Replacements in an antibody Fv against a DUF4160 protein

Target, the DUF4160 domain-containing protein from Burkholderiaceae: MPTLLRILGYRVQIFTNDHSPPHVHVEKTSGPSCVFELNCPRGPLRLRTVKGRMSDRTIARLAELIEPEIERLCREWRTIHG

Starting Fv, with its heavy (HC) and light (LC) chains each numbered sequentially: VH: QVQLQESGPGLVKPSETLSLTCTVSGFSVSGAWWHWVRQAPGKGLEWLGVITLSGNTEYNTPFTSRLTISVDTSKNQFSLKLSSVTAADTAVYYCARLKEATLVHWGQGTLVTVSS VL: EIVLTQSPDFQSVTPKEKVTITCRASQSVGTSLHWYQQKPDQSPKLLIKHASTLQSGIPSRFSGSGSGTDFTLTINSLEAEDAATYYCQQFYNYPVTFGQGTKLEIK

Modelled complex:
């Protein structure tokens, strides 16, 4: 999947085989991952799932850094799925 | 409706760079993900790569070192550059638009021949 | 990379008969499997999206089925205009891949 953002060593991606509601995958190569719902058009982010070991501090920091990008990510989602 | 048209030289010499442009009509190039696909004569379809709204790219593995996809918003175009070409790069090249997670709109294709 | 294998490679068919083309994926693609028609000297045209959804403007004699690894394109009552090469294509994961194609001819 094209990487839309790189934050704290994680890739933020939208999968072309995904379905509503709008969400992003946040993952490291061979590492933990999570999924945030975007709540388009302006959030707030909602944590949907976590796979692997990811601390609450890391999740909160990822959400903080992704929050300013929600409108752009929502545009990418609509382009793919809308 | 959305129309896509490939353009560029039909003949390219080995070791040179193949350069193609897709002109988009009826839709903003800034509003979609854009793909390049090619088809060697008598062969099947081969995906080359994609560019997102934000300019992020993903390339098929054999092409990661040779392929560049870019957008020119002022001309409502996106383009492909494939460096160090050989006869194996002779193909019809298609541009395509992603919609509903599928390739719905395609250009008519342009043949590029790599020959001395 | 996900390999798609179509069967048959070639089929010669009498008009008005039913045609079945299969596509097998090397790993599950869920329902992210699509079918395209390509006539000589033309670009591919989307027929079926998401395994079974008919694209707008495509005749109802075309249908698709399957999920996971095994998929089928069906043409009920083949017409002469259906002579073409048919490709399956997956969007489950990158790189995007196509099947090798199935060429249909009219007897």
């Amino acid at each position: 999947m094209p990487t839309l953002l790189r934050i704290l060593g994680y890739r933020v991606q939208i999968f072309t085989n995904d379905h509503s509601p709008p969400h992003v995958h946040v993952e490291k190569t061979s590492g933990p991952s999570c999924v945030f719902e975007l709540n388009c058009p302006r959030g707030p982010l909602r944590l949907r799932t976590v796979k692997g070991r990811m601390s609450d501090r890391t999740i909160a920091r990822l959400a903080e850094l992704i929050e300013p990008e929600i409108e752009r990510l929502c545009r990418e989602w609509r382009t793919i799925h809308g | 409706q959305v129309q896509l048209q490939e353009s560029g030289p039909g003949l390219v010499k080995p070791s040179e760079t193949l350069s193609l442009t897709c002109t988009v009509s009826g839709f903003s190039v800034s509003g979609a993900w854009w793909h390049w696909v090619r088809q060697a004569p008598g062969k099947g379809l081969e995906w080359l790569g994609v560019i997102t709204l934000s300019g992020n790219t993903e390339y098929n593995t054999p092409f990661t070192s040779r392929l560049t996809i870019s957008v020119d918003t002022s001309k409502n175009q996106f383009s492909l550059k494939l460096s160090s070409v050989t006869a194996a790069d002779t193909a019809v090249y298609y541009c395509a638009r992603l919609k509903e997670a599928t390739l719905v709109h395609w250009g008519q294709g342009t043949l590029v021949t790599v020959s001395s | 990379e996900i390999v798609l294998t179509q069967s048959p490679d070639f089929q010669s068919v009498t008009p008005k008969e039913k045609v079945t083309i299969t596509c097998r994926a090397s790993q599950s693609v869920g329902t992210s499997l699509h079918w395209y028609q390509q006539k000589p000297d033309q670009s591919p045209k989307l027929l079926i999206k998401h395994a079974s959804t008919l694209q707008s403007g495509i005749p109802s004699r075309f249908s698709g089925s399957g999920s996971g690894t095994d998929f089928t394109l069906t043409i009920n009552s083949l017409e002469a205009e259906d002579a073409a090469t048919y490709y399956c294509q997956q969007f489950y994961n990158y790189p995007v891949t196509f099947g090798q194609g199935t060429k249909l001819e009219i007897k």

All structures and binding effects described here are computed predictions, and none has been measured.

Step 1. HC G31S leaves the modelled interaction about as strong as in the starting design, which remains the reference, the design to beat. Glycine and serine at this CDR-H1 position both only graze target T79, so the added hydroxyl finds little to do. A main-chain hydrogen bond between HC E100 and target I80 disappears without evident cost.

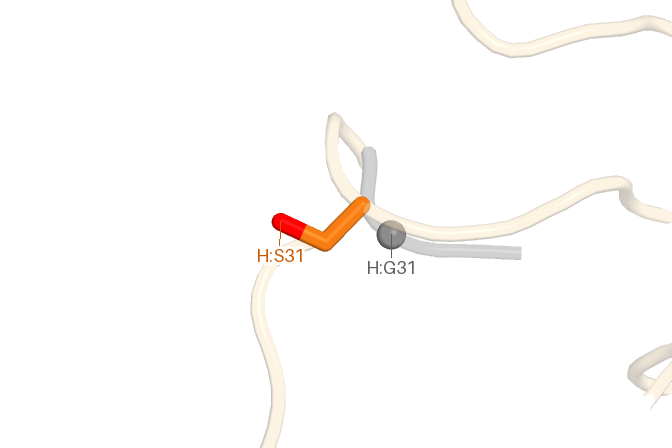
HC G31S, with the old side chain gray and the new one orange; target residues, blue in close-ups, are too distant to be drawn here. In every panel, a dashed line is a polar contact in that particular model; the text goes by what most predictions agree on, which may be fewer bonds.

Step 2. With HC L53Y, the modelled interaction gets weaker. The leucine, in CDR-H2, lies against target helix residues R75, E76 and T79, and its backbone hydrogen-bonds to E76. The tyrosine variant cannot be placed reliably, so its contacts are unknown. A long, rigid ring may fit this helical surface less well than leucine, which stays.

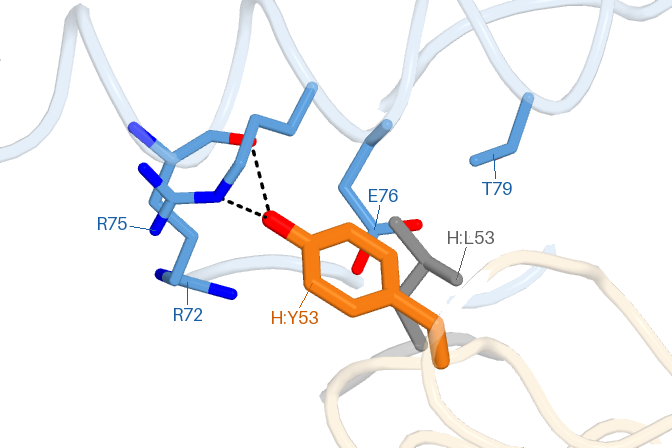
HC L53Y beside target R72, R75, E76 and T79.

Step 3. HC A32H + HC L53Y also weakens the modelled interaction, and the reference stands. HC A32, in CDR-H1, only brushes target T79, against which HC L53 also rests. Neither new residue has a dependable position. Histidine does not rescue the tyrosine replacement, though its effect alone is unknown.

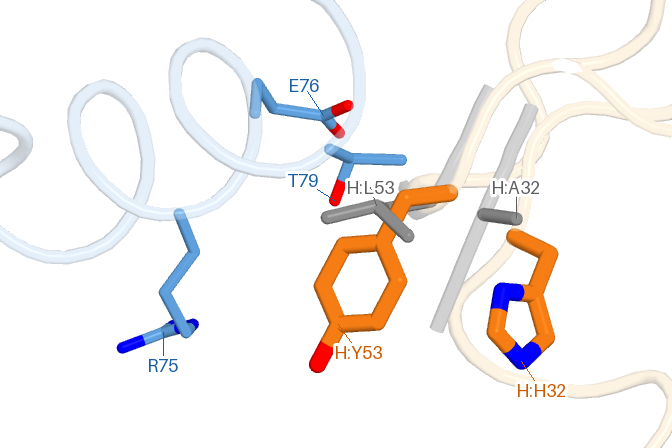
HC A32H + HC L53Y with target R75, E76 and T79.

Step 4. HC E58D makes the modelled interaction stronger and becomes the reference. Glutamate at this CDR-H2 position rests against target P2. Aspartate keeps that contact, adds one with target M1 and hydrogen-bonds to the M1 backbone. The charge is the same, so the gain probably comes from geometry: a side chain shorter by one methylene seems to set the carboxylate better against the target's N-terminus.

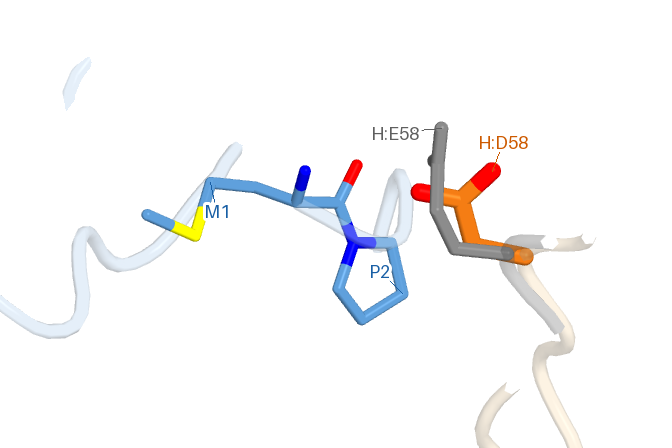
HC E58D next to target M1 and P2.

Step 5. Under HC L98Y + LC Y92T, the modelled interaction becomes much weaker, and neither replacement is kept. In the reference, HC L98 in CDR-H3 makes a hydrophobic contact with target I80, while LC Y92 in CDR-L3 leans on target N17 and hydrogen-bonds to it through its backbone. The variant yields no trustworthy arrangement. Crowding at I80 and reduced cover over N17 are both plausible, and cannot be separated here.

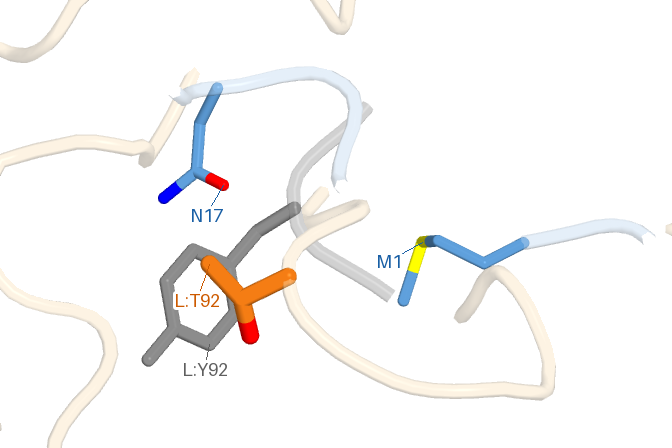
LC Y92T with target M1 and N17.

Step 6. LC Y92W makes no real difference to the modelled interaction. Tryptophan reproduces both the packing against target N17 and the backbone hydrogen bond to it. Either aromatic ring appears adequate here, and the larger one finds no further partner. The reference keeps tyrosine.

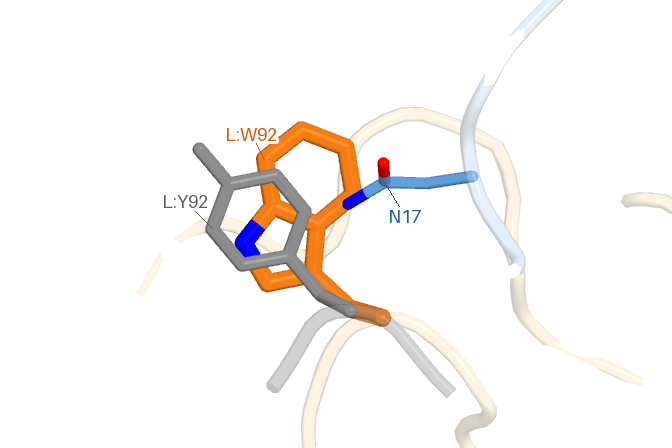
LC Y92W beside target N17.

Step 7. The modelled interaction weakens with HC T52V, which is set aside. The CDR-H2 threonine sits against target P2 and L4, whereas the valine variant's placement is uncertain. Valine has nearly the same shape, with a methyl in place of the hydroxyl, so that polar group may matter. Threonine shows no hydrogen bond to the target, however, and the contacts leave the cause open.

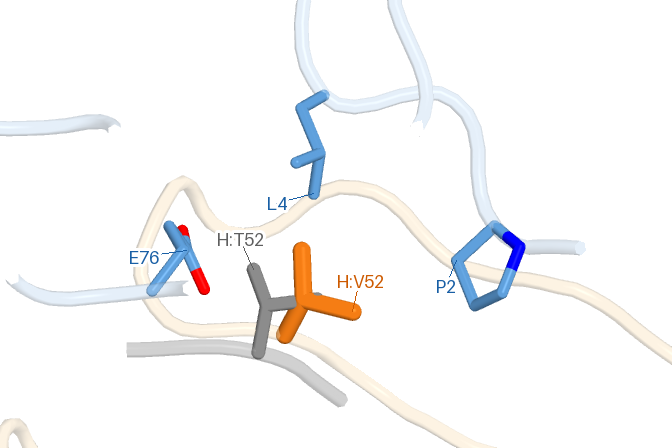
HC T52V among target P2, L4 and E76.

Step 8. After HC E100K, the modelled interaction is essentially unchanged, and the reference keeps glutamate. This CDR-H3 residue bonds to target I80 from main chain to main chain. Lysine lacks that hydrogen bond and only skims target T79, I80 and H81. Tolerance of a full charge reversal suggests that the side chain contributes little.

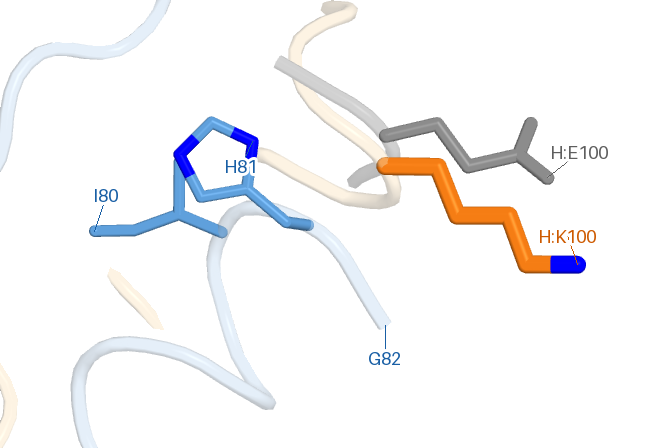
HC E100K near target I80, H81 and G82.

Step 9. LC Y94F gives a weaker modelled interaction and is dropped. In the reference, this CDR-L3 tyrosine contacts target M1 and P2. Phenylalanine keeps both and also meets target T16, but HC D58 no longer packs against M1. The tyrosine hydroxyl may help organize the site around the target's N-terminus, although it shows no direct hydrogen bond to the target.

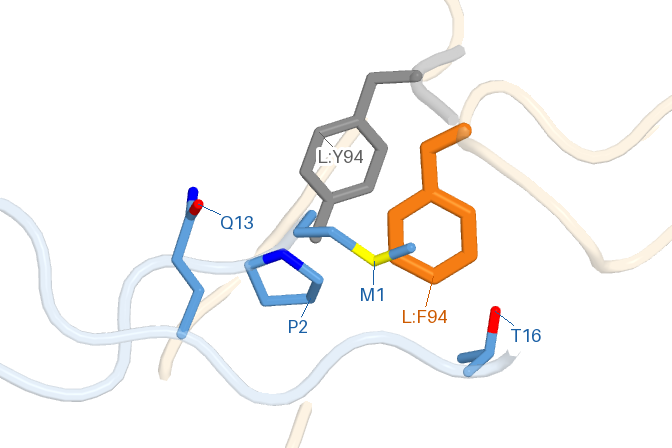
LC Y94F with target M1, P2, Q13 and T16.

Step 10. HC T57V holds the modelled interaction about level and is not adopted. This CDR-H2 threonine has only a glancing contact with target P2, and valine has no consistent target partner. The same exchange that is costly at HC 52 is tolerated here, probably because this position lies at the margin of the interface.

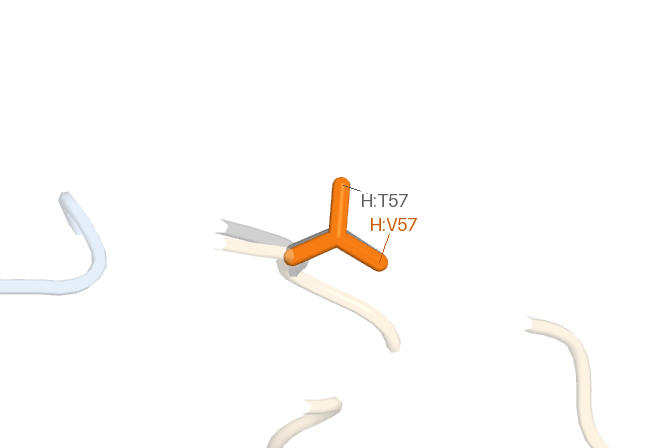
HC T57V, with no target residue near enough to draw.

Step 11. HC T52S + HC D58I sharply weakens the modelled interaction, so the reference stays. The original residues together touch target M1, P2 and L4, with the aspartate hydrogen-bonding to the M1 backbone. The variant's arrangement is too uncertain to read. Serine lacks threonine's methyl, and isoleucine's side chain has neither charge nor hydrogen-bonding ability, so either or both could be responsible.

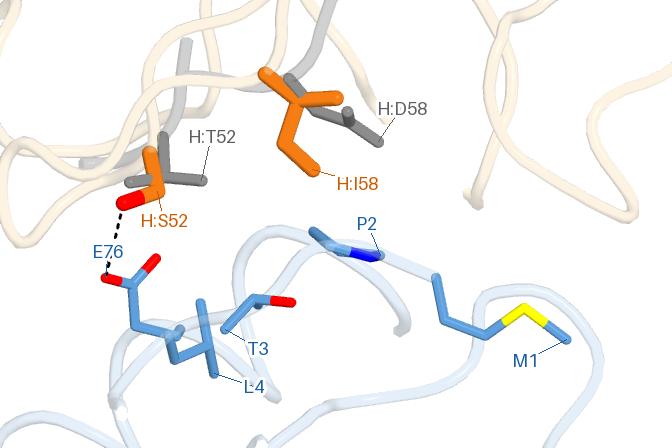
HC T52S + HC D58I with target M1, P2, T3, L4 and E76.

Step 12. With HC S54D + HC K99G, the modelled interaction gets stronger, and both replacements join HC E58D in the reference. In CDR-H2, serine's hydrogen bonds to target R72 and E76 give way to aspartate's salt bridge and packing with R72, at the price of a negative charge near E76. In CDR-H3, lysine lightly touches target T79 and I80, and glycine lightly touches I80 and G82. Elsewhere, HC W33 gains contact with target L4, and HC E100 gains a main-chain hydrogen bond with target G82. The charge pair may help, as may glycine's backbone freedom, but this step isolates neither.

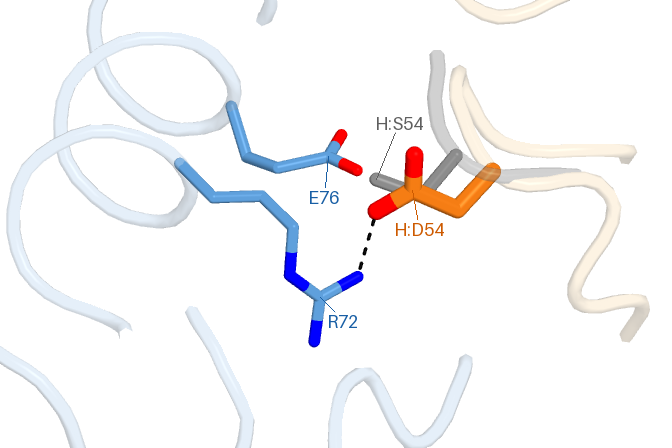
HC S54D beside target R72 and E76.

Step 13. HC D58V weakens the modelled interaction, and aspartate is retained. Valine still touches target P2 but loses both the packing and the hydrogen bond with target M1. Other contacts go too: HC V50 with target P2, HC T52 with target L4, and the LC Y92 backbone hydrogen bond to target N17. A nonpolar branch seems unable to hold the target's N-terminus as aspartate does, with effects that reach both binder chains.

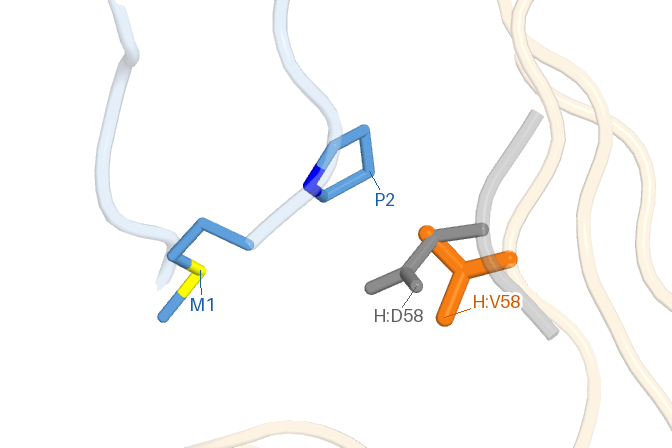
HC D58V next to target M1 and P2.

Step 14. A much weaker modelled interaction follows HC D54S + LC Y94F, leaving the reference as it is. Serine recovers its hydrogen bonds to target R72 and E76 but gives up the salt bridge. Phenylalanine touches target M1, P2 and T16, just as tyrosine does. HC W33 loses target L4, HC V50 loses target P2, and the bond from HC E100 to target G82 disappears even though HC G99 remains. LC Y94F is already unfavorable alone in step 9, so the decline cannot be assigned simply to the missing salt bridge.

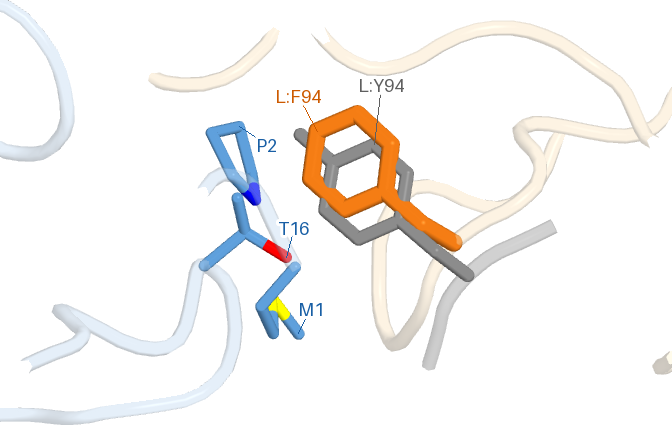
LC Y94F with target M1, P2 and T16.

Step 15. HC W33D + HC T52I makes the modelled interaction far weaker and is discarded. The CDR-H1 tryptophan spans the target from P2 and L4 to helix residues E76, T79 and I80, and hydrogen-bonds to E76. HC T52 shares the contacts with P2 and L4. No reliable complex emerges for the variant. Aspartate would remove the broad ring and bring a like charge toward target E76, while isoleucine, like valine in step 7, removes the hydroxyl. Their shares of the loss are unknown.

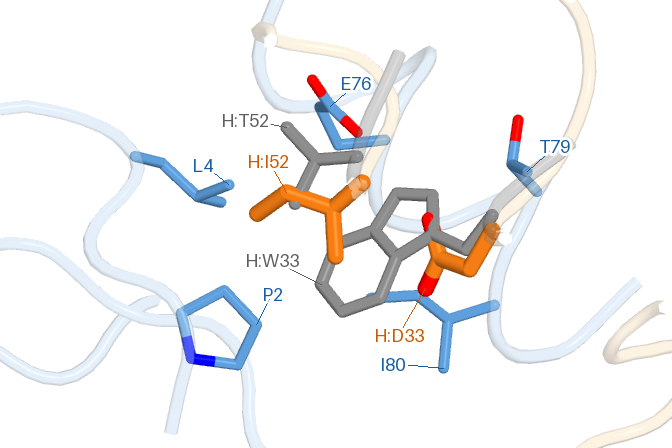
HC W33D + HC T52I laid onto the reference's pose, with target P2, L4, E76, T79 and I80.

Step 16. The modelled interaction gets much weaker with HC T52Y, so threonine stays. Its contacts with target P2 and L4 have no clear counterpart, since the tyrosine variant cannot be positioned with confidence. A hydroxyl alone is evidently insufficient. Taken with the valine result, this suggests a site suited to a side chain that is both compact and polar.

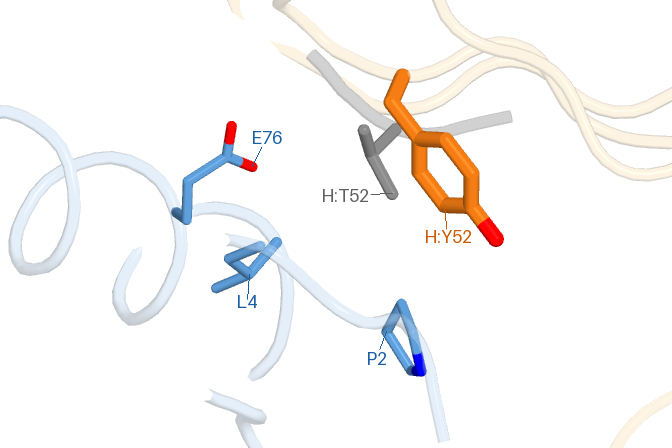
HC T52Y among target P2, L4 and E76.

Step 17. LC V96P makes the modelled interaction much stronger and enters the reference. Neither valine nor proline at this CDR-L3 position keeps a contact with the target. Nearby, LC Y92 gains a backbone hydrogen bond to target T16, while HC T52 loses its contact with target L4. Proline restricts the backbone and may hold the loop in a shape that suits target T16 and N17. That is an inference, as the small contact changes do not fully explain so large a gain.

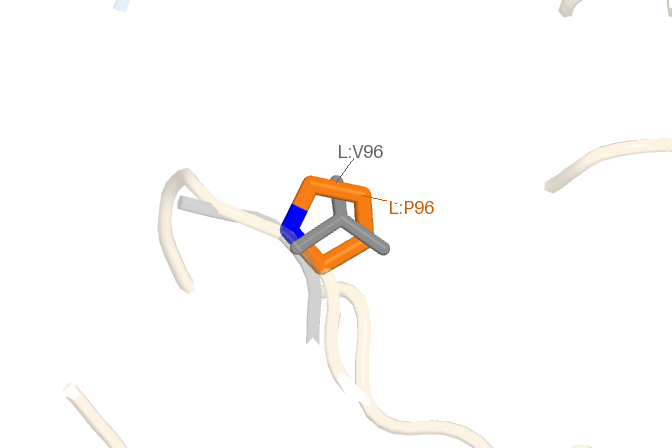
LC V96P, with no target residue close enough to appear.

Step 18. HC D58N leaves the modelled interaction far weaker, and the reference keeps aspartate. Asparagine preserves the hydrogen bond to the target M1 backbone and the contact with target P2, but no longer packs against M1, and HC V50 loses P2. Similar size and a similar hydrogen bond therefore seem insufficient. Attraction between a short acidic side chain and the target's N-terminal amino group would fit all the variants at this position, though no such salt bridge is seen.

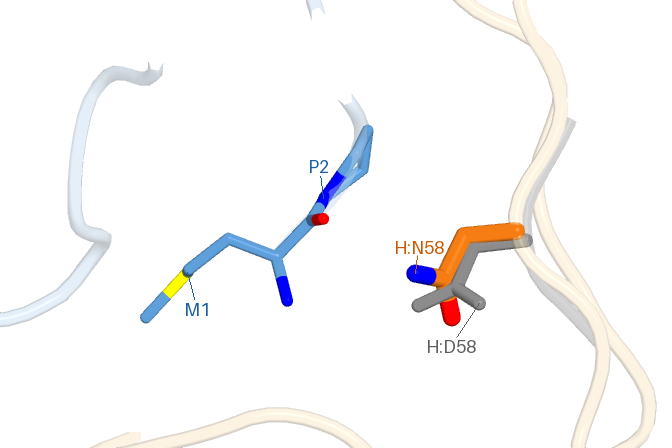
HC D58N next to target M1 and P2.

The best design overall is the reference from step 17, carrying HC S54D + HC E58D + HC K99G + LC V96P. Its modelled interaction is much stronger than the starting design's, and its interface is predicted with moderate confidence.

Final Fv: VH: QVQLQESGPGLVKPSETLSLTCTVSGFSVSGAWWHWVRQAPGKGLEWLGVITLDGNTDYNTPFTSRLTISVDTSKNQFSLKLSSVTAADTAVYYCARLGEATLVHWGQGTLVTVSS VL: EIVLTQSPDFQSVTPKEKVTITCRASQSVGTSLHWYQQKPDQSPKLLIKHASTLQSGIPSRFSGSGSGTDFTLTINSLEAEDAATYYCQQFYNYPPTFGQGTKLEIK

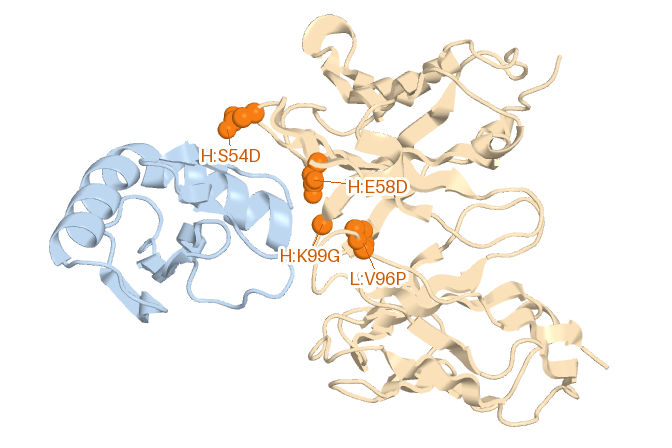
The whole final complex, with the target pale blue, the binder pale orange and the side chains that differ from the start as orange spheres.

The predictions favor a binder that holds the target's N-terminus, its C-terminal helix and its T16 and N17 loop together. Around target M1 and P2, they favor a short acid, aspartate, at HC 58, a compact polar threonine at HC 52 and tyrosine at LC 94, with HC V50 adding nonpolar contact. The broad ring of HC W33 links this region to the helix, where HC L53 and HC L98 supply aliphatic packing. Aspartate at HC 54, facing target R72, is favored in combination with glycine at HC 99.

Elsewhere, backbone shape appears to count. HC E100 and HC A101 meet the end of the target through main-chain hydrogen bonds, and the backbones of LC F91 and LC Y92 engage the T16 and N17 loop. Either tyrosine or tryptophan serves at LC 92, and proline at LC 96 is strongly favored despite having no steady target contact.

The predictions argue against neutral or longer substitutes for HC D58, valine or tyrosine at HC 52, tyrosine at HC 53 and removal of the LC Y94 hydroxyl. The replacements tried at HC 31, 57 and 100 matter little, whereas around the target's N-terminus even conservative ones can weaken the modelled interaction.